Substitutions in an antibody Fv against an RWP-RK domain protein

The target is an RWP-RK domain-containing protein from Tribonema minus: MTRAKLEVLFDRPVEQAARALGVSSTIIKRLCRRHGIPKWPYRQLLRIGELRVDAFLTSRPCSPTASRPF

The starting Fv, numbered sequentially along each chain, is: VH: EVQLVESGGGLVQPGRSLKLSCLASGSTFSELFMKWIRQAPGKGLEWVASIDKDGDSTYYADTVKGRFTISRDNARNTLYLQMTSLRSEDTALYYCAAKPTRSSREPREFWGPGTVVTVSS VL: EIVLTQSPTTMAASPGEKVTLNCLASSSVYKMTWYQQKSGASPKLWIYGTSNLASGVPNRFSGSGSGTSYSLAISSMEAEDVATYYCLHVGVNGAMTFGAGTKLELK

A model of the two together, with the target as the first chain:
């Protein structure tokens, strides 16, 4: 698993990235540590205006609330 | 559309303080991610500080940490930069810049014309 | 901390020439942003997300790159393209770094 493959999923919540990769949240956290990513960056990228929220919302047909803090 | 106008620049001695303001008009200020960027005469752009739309998260360049404070007043549509312990290397044109944080298919950025800060003995 | 090295520092091009401006990052970065600044004016967002043109940017401009190596290209130089171009890295931690800029002049 390369860092580039993780980076294309940064535009979505970590649960959706895990589903896209077919892995658990525990595995995603391990992959992030291996690649120097201390925290899944979706909410930070939203906060700093580096994601287009409308594009994400239209691709998210079902959302169990990702109420986890960052 | 958002219009940004900076003010509060001037000539100050090293070690003194100065507070810059950036007044926003024409849009919803409380939805903007905002930042200060400076440009020394004849030099390139340097990021100084940024603040999220609610003021909950602030970010600083290493060169200004501990000396500068970014803040905002959403009721007054104004961004601030409090500068203390000013040095000659802080001499620059200070730009205010903003971008919406919500629902933009095409990102837009708004920049003011800048306010000049000169730090000289 | 990321350092962005832009090359060349200054470049001259004749009308119609292809122009390529480079931005090298000291370590791998997620995406690159580019700004255009004309003399006496505020910077303008030019390219975002490495390869997407900002509103109003002519289609002769393109952006490309990945990892540490990024470029802004102009397929056919025009007089209105005279400006300084800056690359910008926006880190996931919120920190931002500009390159020193490439000044593009008309030959």

Nothing here is measured in a lab; structures and outcomes alike are computed predictions.

1. VH Phe33 in CDR-H1 rests on target Ile48, VL Tyr30 in CDR-L1 on target Glu7 and Phe10, and framework VL Tyr48 hydrogen-bonds to target Arg52. Could VH p.Phe33Tyr with VL p.Tyr30His and p.Tyr48Leu weaken the interaction? Yes, the prediction is that they do. No reliable pose emerges, so the contacts offer no explanation, and the starting design stays.

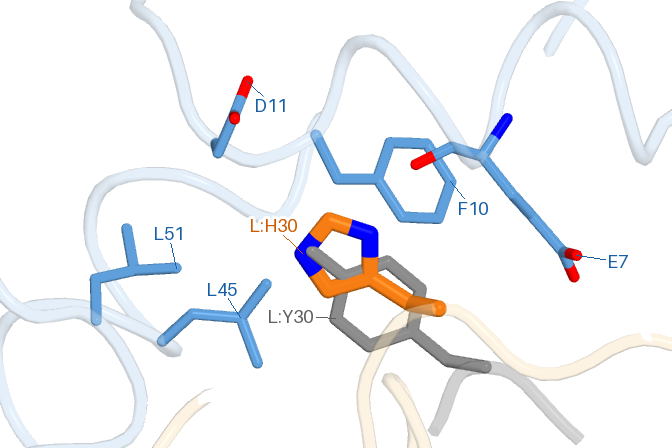
VL p.Tyr30His near target Glu7, Phe10 and Leu45, with the old side chain gray, the new one orange and target residues blue. These views use one predicted model apiece and draw its polar contacts as dashes; a bond that most other predictions lack is treated as absent in the text.

2. VH Ser103 in CDR-H3 grazes target Val53. Would the VH p.Ser103Leu variant bind better or worse than the best design so far? Neither; predicted binding is about the same. Leucine reaches target Leu46, Leu51 and Leu57, but this hydrophobic contact alone seems insufficient, and the substitution is not kept.

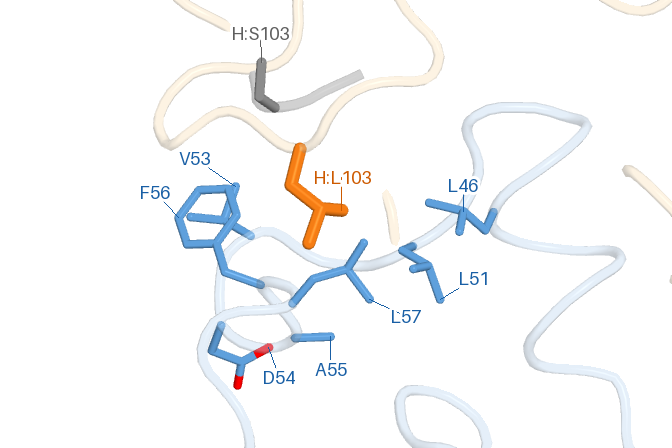
VH p.Ser103Leu near target Leu46, Leu51, Val53 and Leu57.

3. VH Phe33 lies against target Ile48, while VH Ser57 in CDR-H2 and VL Asn93 in CDR-L3 brush target Arg47 and Gln44, respectively. With VH p.Phe33Leu, VH p.Ser57Glu and VL p.Asn93Tyr, would the complex be more or less stable? Less stable, by prediction. The pose is too uncertain to assign a cause, and all three are dropped.

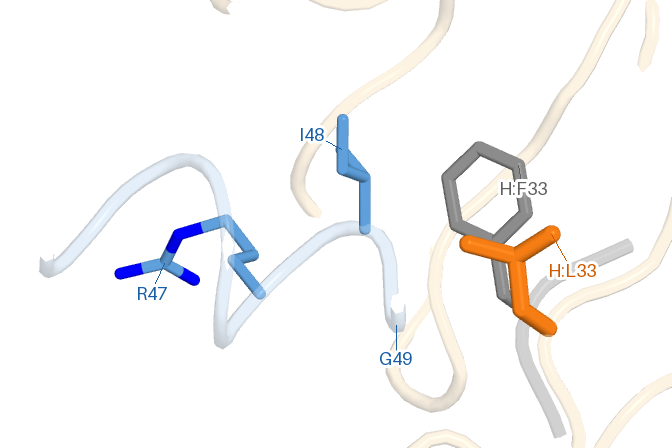
VH p.Phe33Leu near target Arg47, Ile48 and Gly49.

4. Could VH p.Phe33Met alone, replacing the ring against target Ile48, weaken the interaction? Yes, it likely does, and it is discarded. Again there is no dependable pose. Methionine is hydrophobic too, so shape or rigidity may matter here.

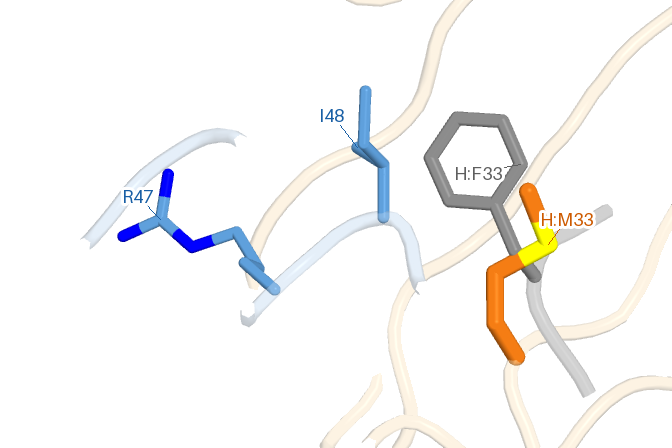
VH p.Phe33Met near target Arg47 and Ile48.

5. VH Phe33 contacts target Ile48; in CDR-H3, VH Arg102 has no stable partner and VH Ser103 grazes target Val53. Would a variant with VH p.Phe33Val, p.Arg102Leu and p.Ser103Ile bind better or worse? Better, by prediction, and it becomes the best design so far. VH Val33 still meets Ile48, and VH Leu102 nestles among target Leu46, Leu51, Val53 and Phe56. VH Ile103 lies along target Glu50 to Arg52, forming backbone-to-backbone hydrogen bonds with Leu51 and Val53. Covering a hydrophobic patch while pairing backbones plausibly helps, though no substitution can be credited alone.

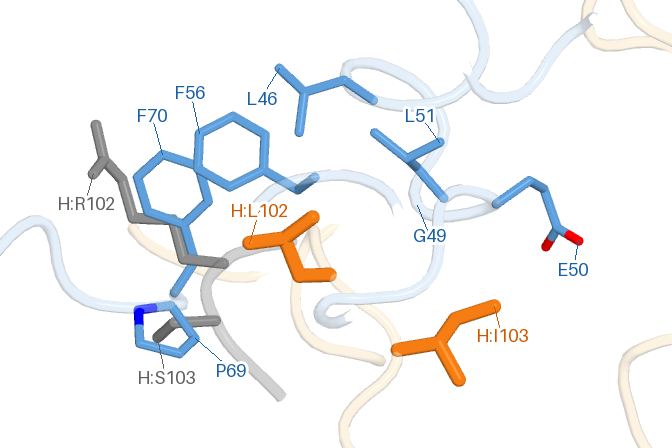
VH p.Arg102Leu and p.Ser103Ile near target Leu46, Glu50, Leu51 and Phe56, with the old binder laid onto the new pose.

6. VL Tyr30 now touches target Glu7, Phe10 and Leu45. VL Val92 in CDR-L3 touches target Phe10 and Pro41, and its backbone hydrogen-bonds to Gln44. Would VL p.Tyr30Trp and p.Val92Phe make the complex more or less stable? More stable, as modelled, and both carry forward. VL Trp30 adds target Asp11 and a hydrogen bond to the Glu7 backbone; VL Phe92 adds Leu45. Together the larger side chains probably cover this helical surface more fully.

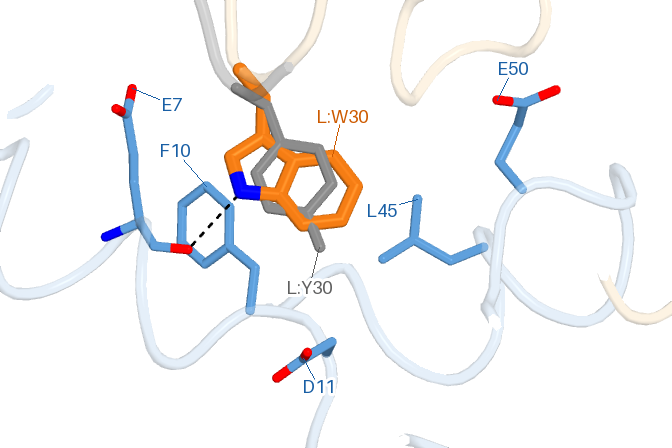
VL p.Tyr30Trp near target Glu7, Phe10, Asp11 and Leu45.

7. Framework VL Tyr48 by now only skims target Arg52. Could VL p.Tyr48Ser weaken the interaction? Unlikely; it is predicted to strengthen it, and is kept. Serine makes no lasting target contact. Elsewhere, VH Ser57 settles against target Arg47, and VH Arg105 stops packing against target Asp54. These shifts do not clearly explain the gain.

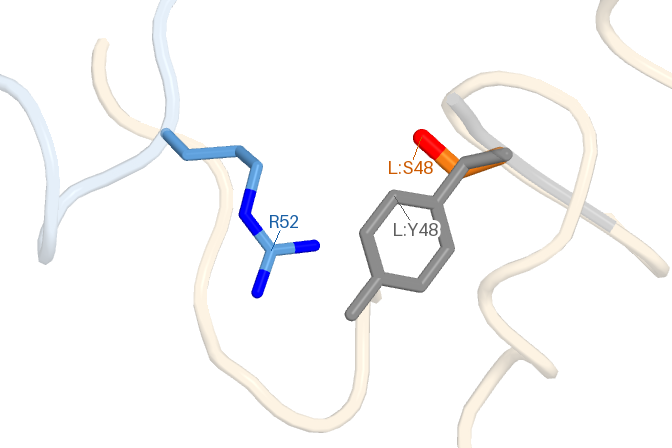
VL p.Tyr48Ser near target Arg52.

8. VL Trp30 covers target Glu7, Phe10 and Leu45 and hydrogen-bonds to the Glu7 backbone. Would the VL p.Trp30Ile variant bind better or worse? Predicted binding is worse, so tryptophan stays. Isoleucine reaches only Glu7 and has no side-chain hydrogen-bond donor. A new salt bridge from VL Lys31 to target Glu50 apparently cannot make up the loss.

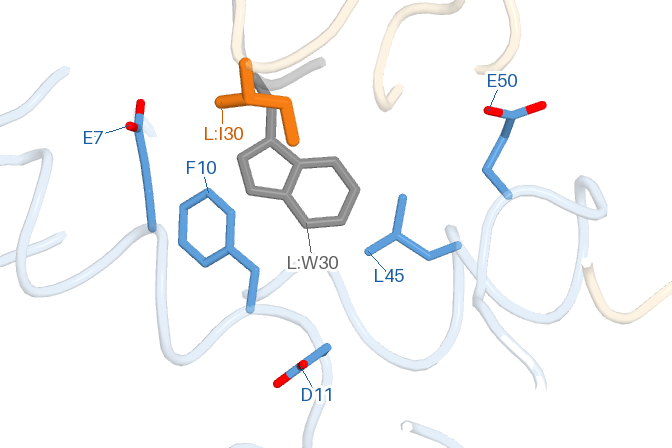
VL p.Trp30Ile near target Glu7, Phe10 and Leu45.

9. VL Ser28 brushes target Glu7, and VL Phe92 sits against target Phe10, Pro41 and Leu45. With VL p.Ser28His and p.Phe92Tyr, would the complex be more or less stable? The computed complex is less stable, and neither is retained. VL His28 touches target Arg3 and hydrogen-bonds to Glu7; VL Tyr92 hydrogen-bonds to Arg3 but leaves Leu45. VH Ser57 also loses its packing on target Arg47. Exposed hydrogen bonds, which compete with water, may be a poor exchange for that packing.

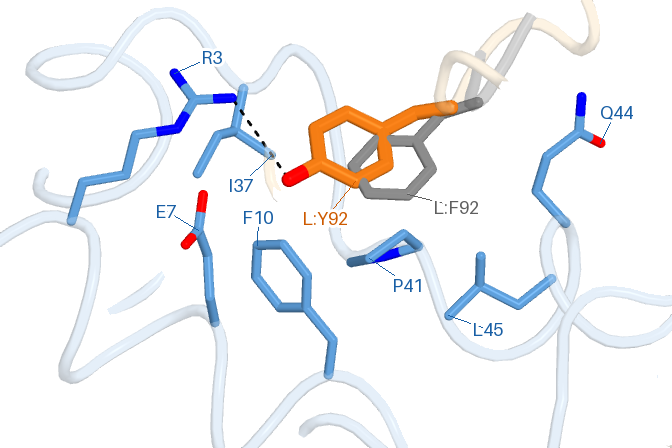
VL p.Phe92Tyr near target Arg3, Phe10, Pro41 and Leu45.

10. In CDR-H2, VH Asp52 lies against target Arg47, and VH Tyr59 hydrogen-bonds to target Gln44 while touching Ile48. VL Phe92 contacts target Phe10, Pro41 and Leu45. Could VH p.Asp52Ser, VH p.Tyr59Phe and VL p.Phe92Leu weaken the interaction? Yes, they likely do, and are set aside. VH Ser52 hardly reaches Arg47, VH Phe59 lacks the hydroxyl for Gln44, and VL Leu92 misses Leu45. Any of these losses could outweigh a new hydrogen bond from VH Ser57 to Arg47.

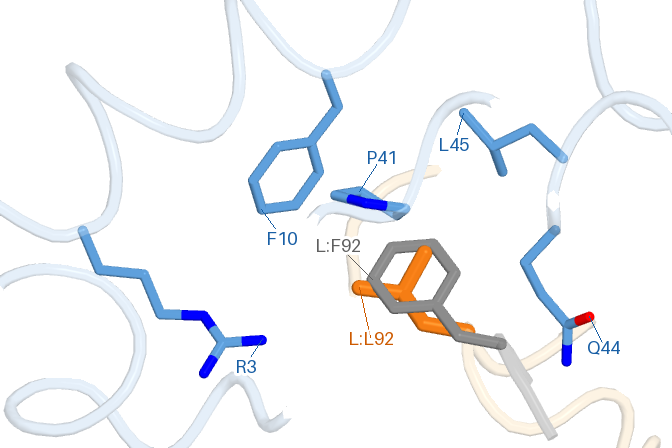
VL p.Phe92Leu near target Phe10, Pro41 and Leu45.

11. VH Ser104 grazes target Val53, VL Phe92 covers target Phe10, Pro41 and Leu45, and VL Gly94 skims target Gln44 and Ile48. Would a variant with VH p.Ser104Thr, VL p.Phe92Trp and VL p.Gly94Glu bind better or worse? Far worse, by prediction, so none is kept. VH Thr104 still only grazes Val53. VL Trp92 trades Leu45 for target Ile37 and Pro38, and VL Glu94 presses on Gln44 and Ile48. VH Tyr59 loses its Gln44 hydrogen bond and VH Leu102 loses target Leu46, suggesting that added bulk in CDR-L3 disturbs the wider fit.

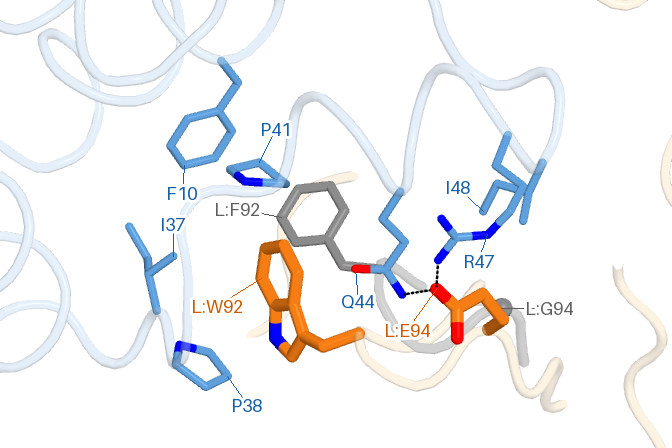
VL p.Phe92Trp and p.Gly94Glu near target Phe10, Ile37, Pro38, Gln44 and Ile48.

12. VH Thr101 rests on target Leu46. VL Phe92 touches target Phe10, Pro41 and Leu45 and bonds through its backbone to Gln44, which VL Asn93 brushes. Would VH p.Thr101Val with VL p.Phe92Pro and p.Asn93Glu make the complex more or less stable? Less stable, as modelled; all are dropped. VH Val101 makes only glancing contacts. VL Pro92 keeps just Pro41, and the backbone bond to Gln44 passes to VL Glu93. VL Trp30 also loses its hydrogen bond to target Glu7. The thinner packing is a plausible cause.

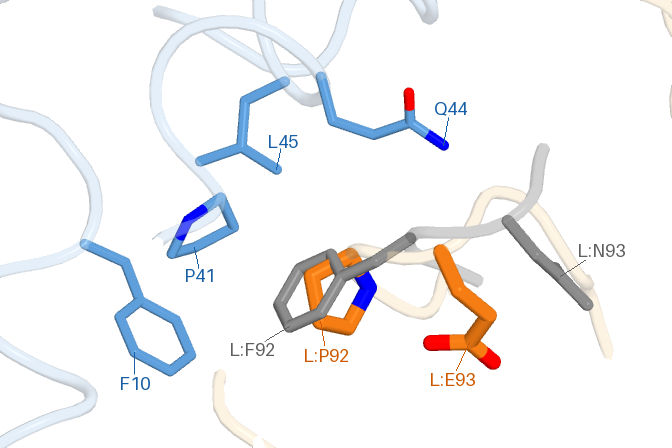
VL p.Phe92Pro and p.Asn93Glu near target Phe10, Pro41, Gln44 and Leu45.

13. VH Tyr59 touches target Ile48, VL Phe92 touches target Phe10, Pro41 and Leu45, and both hydrogen-bond to Gln44. Could VH p.Tyr59His and VL p.Phe92Val weaken the interaction? Yes, weakening is expected, and neither carries forward. VH His59 holds Gln44 but loses Ile48. VL Val92 keeps the three packing partners but not the backbone bond, and VL Trp30 loses its bond to target Glu7. The smaller residues may support the surrounding contacts less well.

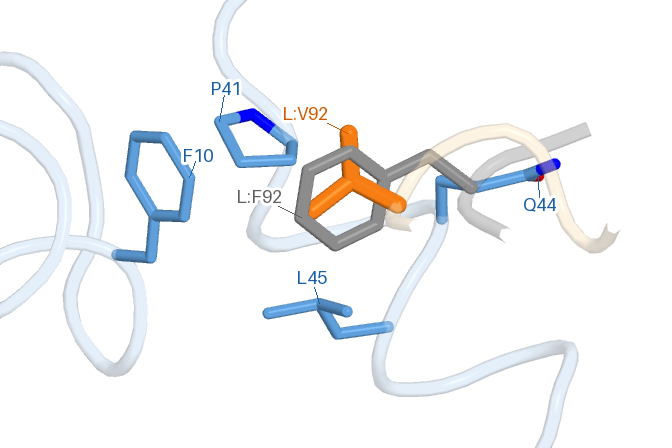
VL p.Phe92Val near target Phe10, Pro41, Gln44 and Leu45.

14. VH Val33 meets target Ile48, while VL Trp30 covers target Glu7, Phe10 and Leu45 and bonds to the Glu7 backbone. Would a variant with VH p.Val33Tyr and VL p.Trp30Phe bind better or worse? Worse, by prediction, so the best design so far stands. Both new rings keep the packing partners, but phenylalanine lacks the indole NH for the hydrogen bond. That loss may be responsible, though an effect of VH Tyr33 cannot be excluded.

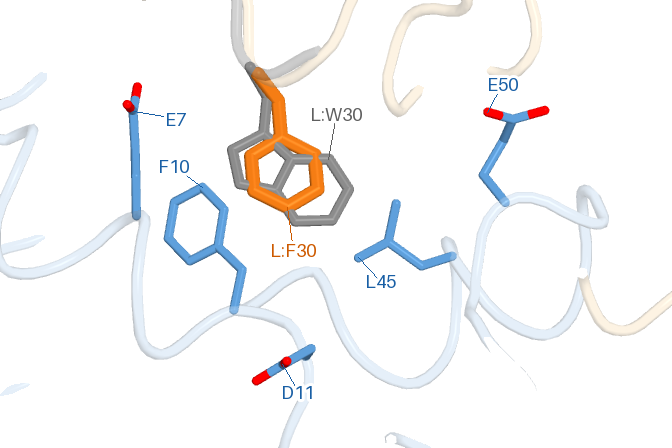
VL p.Trp30Phe near target Glu7, Phe10 and Leu45.

15. VH Tyr59 engages target Gln44 and Ile48, both of which VL Gly94 skims. With VH p.Tyr59Met and VL p.Gly94Gln, would the complex be more or less stable? It is predicted to be less stable, and both are discarded. VH Met59 holds no consistent contact, while VL Gln94 leans on Ile48. The glutamine probably cannot replace both the ring and the hydroxyl of tyrosine.

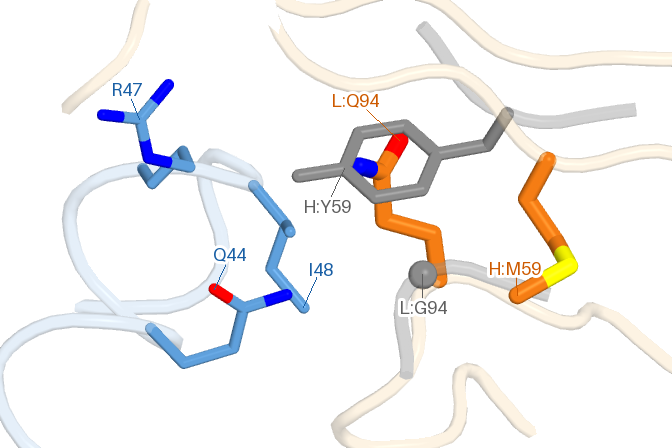
VH p.Tyr59Met and VL p.Gly94Gln near target Gln44, Arg47 and Ile48.

16. VH Lys99 in CDR-H3 lies against target Gly49, hydrogen-bonds to its backbone and forms a salt bridge with Glu50. Could VH p.Lys99Glu weaken the interaction? Yes, it likely does, so lysine stays. Glutamate still touches Gly49 but loses both bonds and brings a negative charge close to Glu50, which probably repels it.

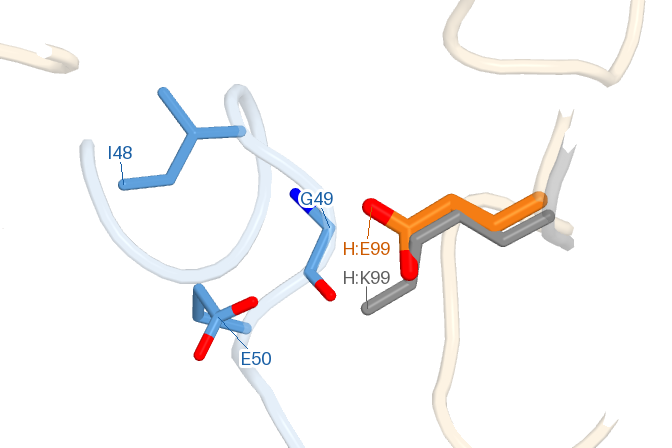
VH p.Lys99Glu near target Ile48, Gly49 and Glu50.

The best design overall comes from step 7 and carries VH p.Phe33Val, p.Arg102Leu and p.Ser103Ile with VL p.Tyr30Trp, p.Tyr48Ser and p.Val92Phe. It is predicted to bind far better than the starting design, with a confidently modelled interface.

Its sequence is: VH: EVQLVESGGGLVQPGRSLKLSCLASGSTFSELVMKWIRQAPGKGLEWVASIDKDGDSTYYADTVKGRFTISRDNARNTLYLQMTSLRSEDTALYYCAAKPTLISREPREFWGPGTVVTVSS VL: EIVLTQSPTTMAASPGEKVTLNCLASSSVWKMTWYQQKSGASPKLWISGTSNLASGVPNRFSGSGSGTSYSLAISSMEAEDVATYYCLHVGFNGAMTFGAGTKLELK

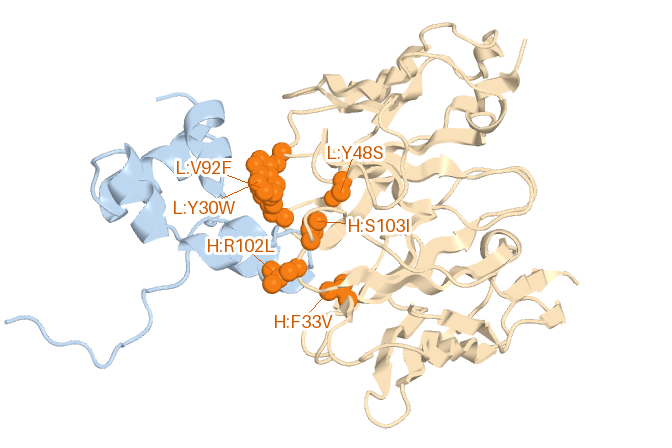
The whole final complex, with the target pale blue, the binder pale orange and side chains that differ from the start as orange spheres.

The predictions favor covering two hydrophobic patches on this target. Leu46, Leu51, Val53 and Phe56 suit an aliphatic side chain at VH 102, with VH Ile103 pairing backbones alongside; these arrive together with VH Val33 against target Ile48. The patch around target Phe10, Pro41 and Leu45 suits aromatic residues: tryptophan at VL 30, which also bonds to the target Glu7 backbone, and phenylalanine at VL 92.

Between the patches, the predictions favor a positive charge at VH 99 facing target Glu50, and they retain VH Tyr59 for target Gln44 and Ile48 and VH Asp52 beside target Arg47. At VL 48, a small serine is preferred to tyrosine.

They disfavor an acid at VH 99, isoleucine at VL 30 and, in the starting design, methionine at VH 33. Variants that replace VL Phe92 or VH Tyr59, or enlarge VL Gly94, also fare worse, though always with other substitutions present. New contacts alone are no guarantee of better predicted binding, especially when they cost existing ones.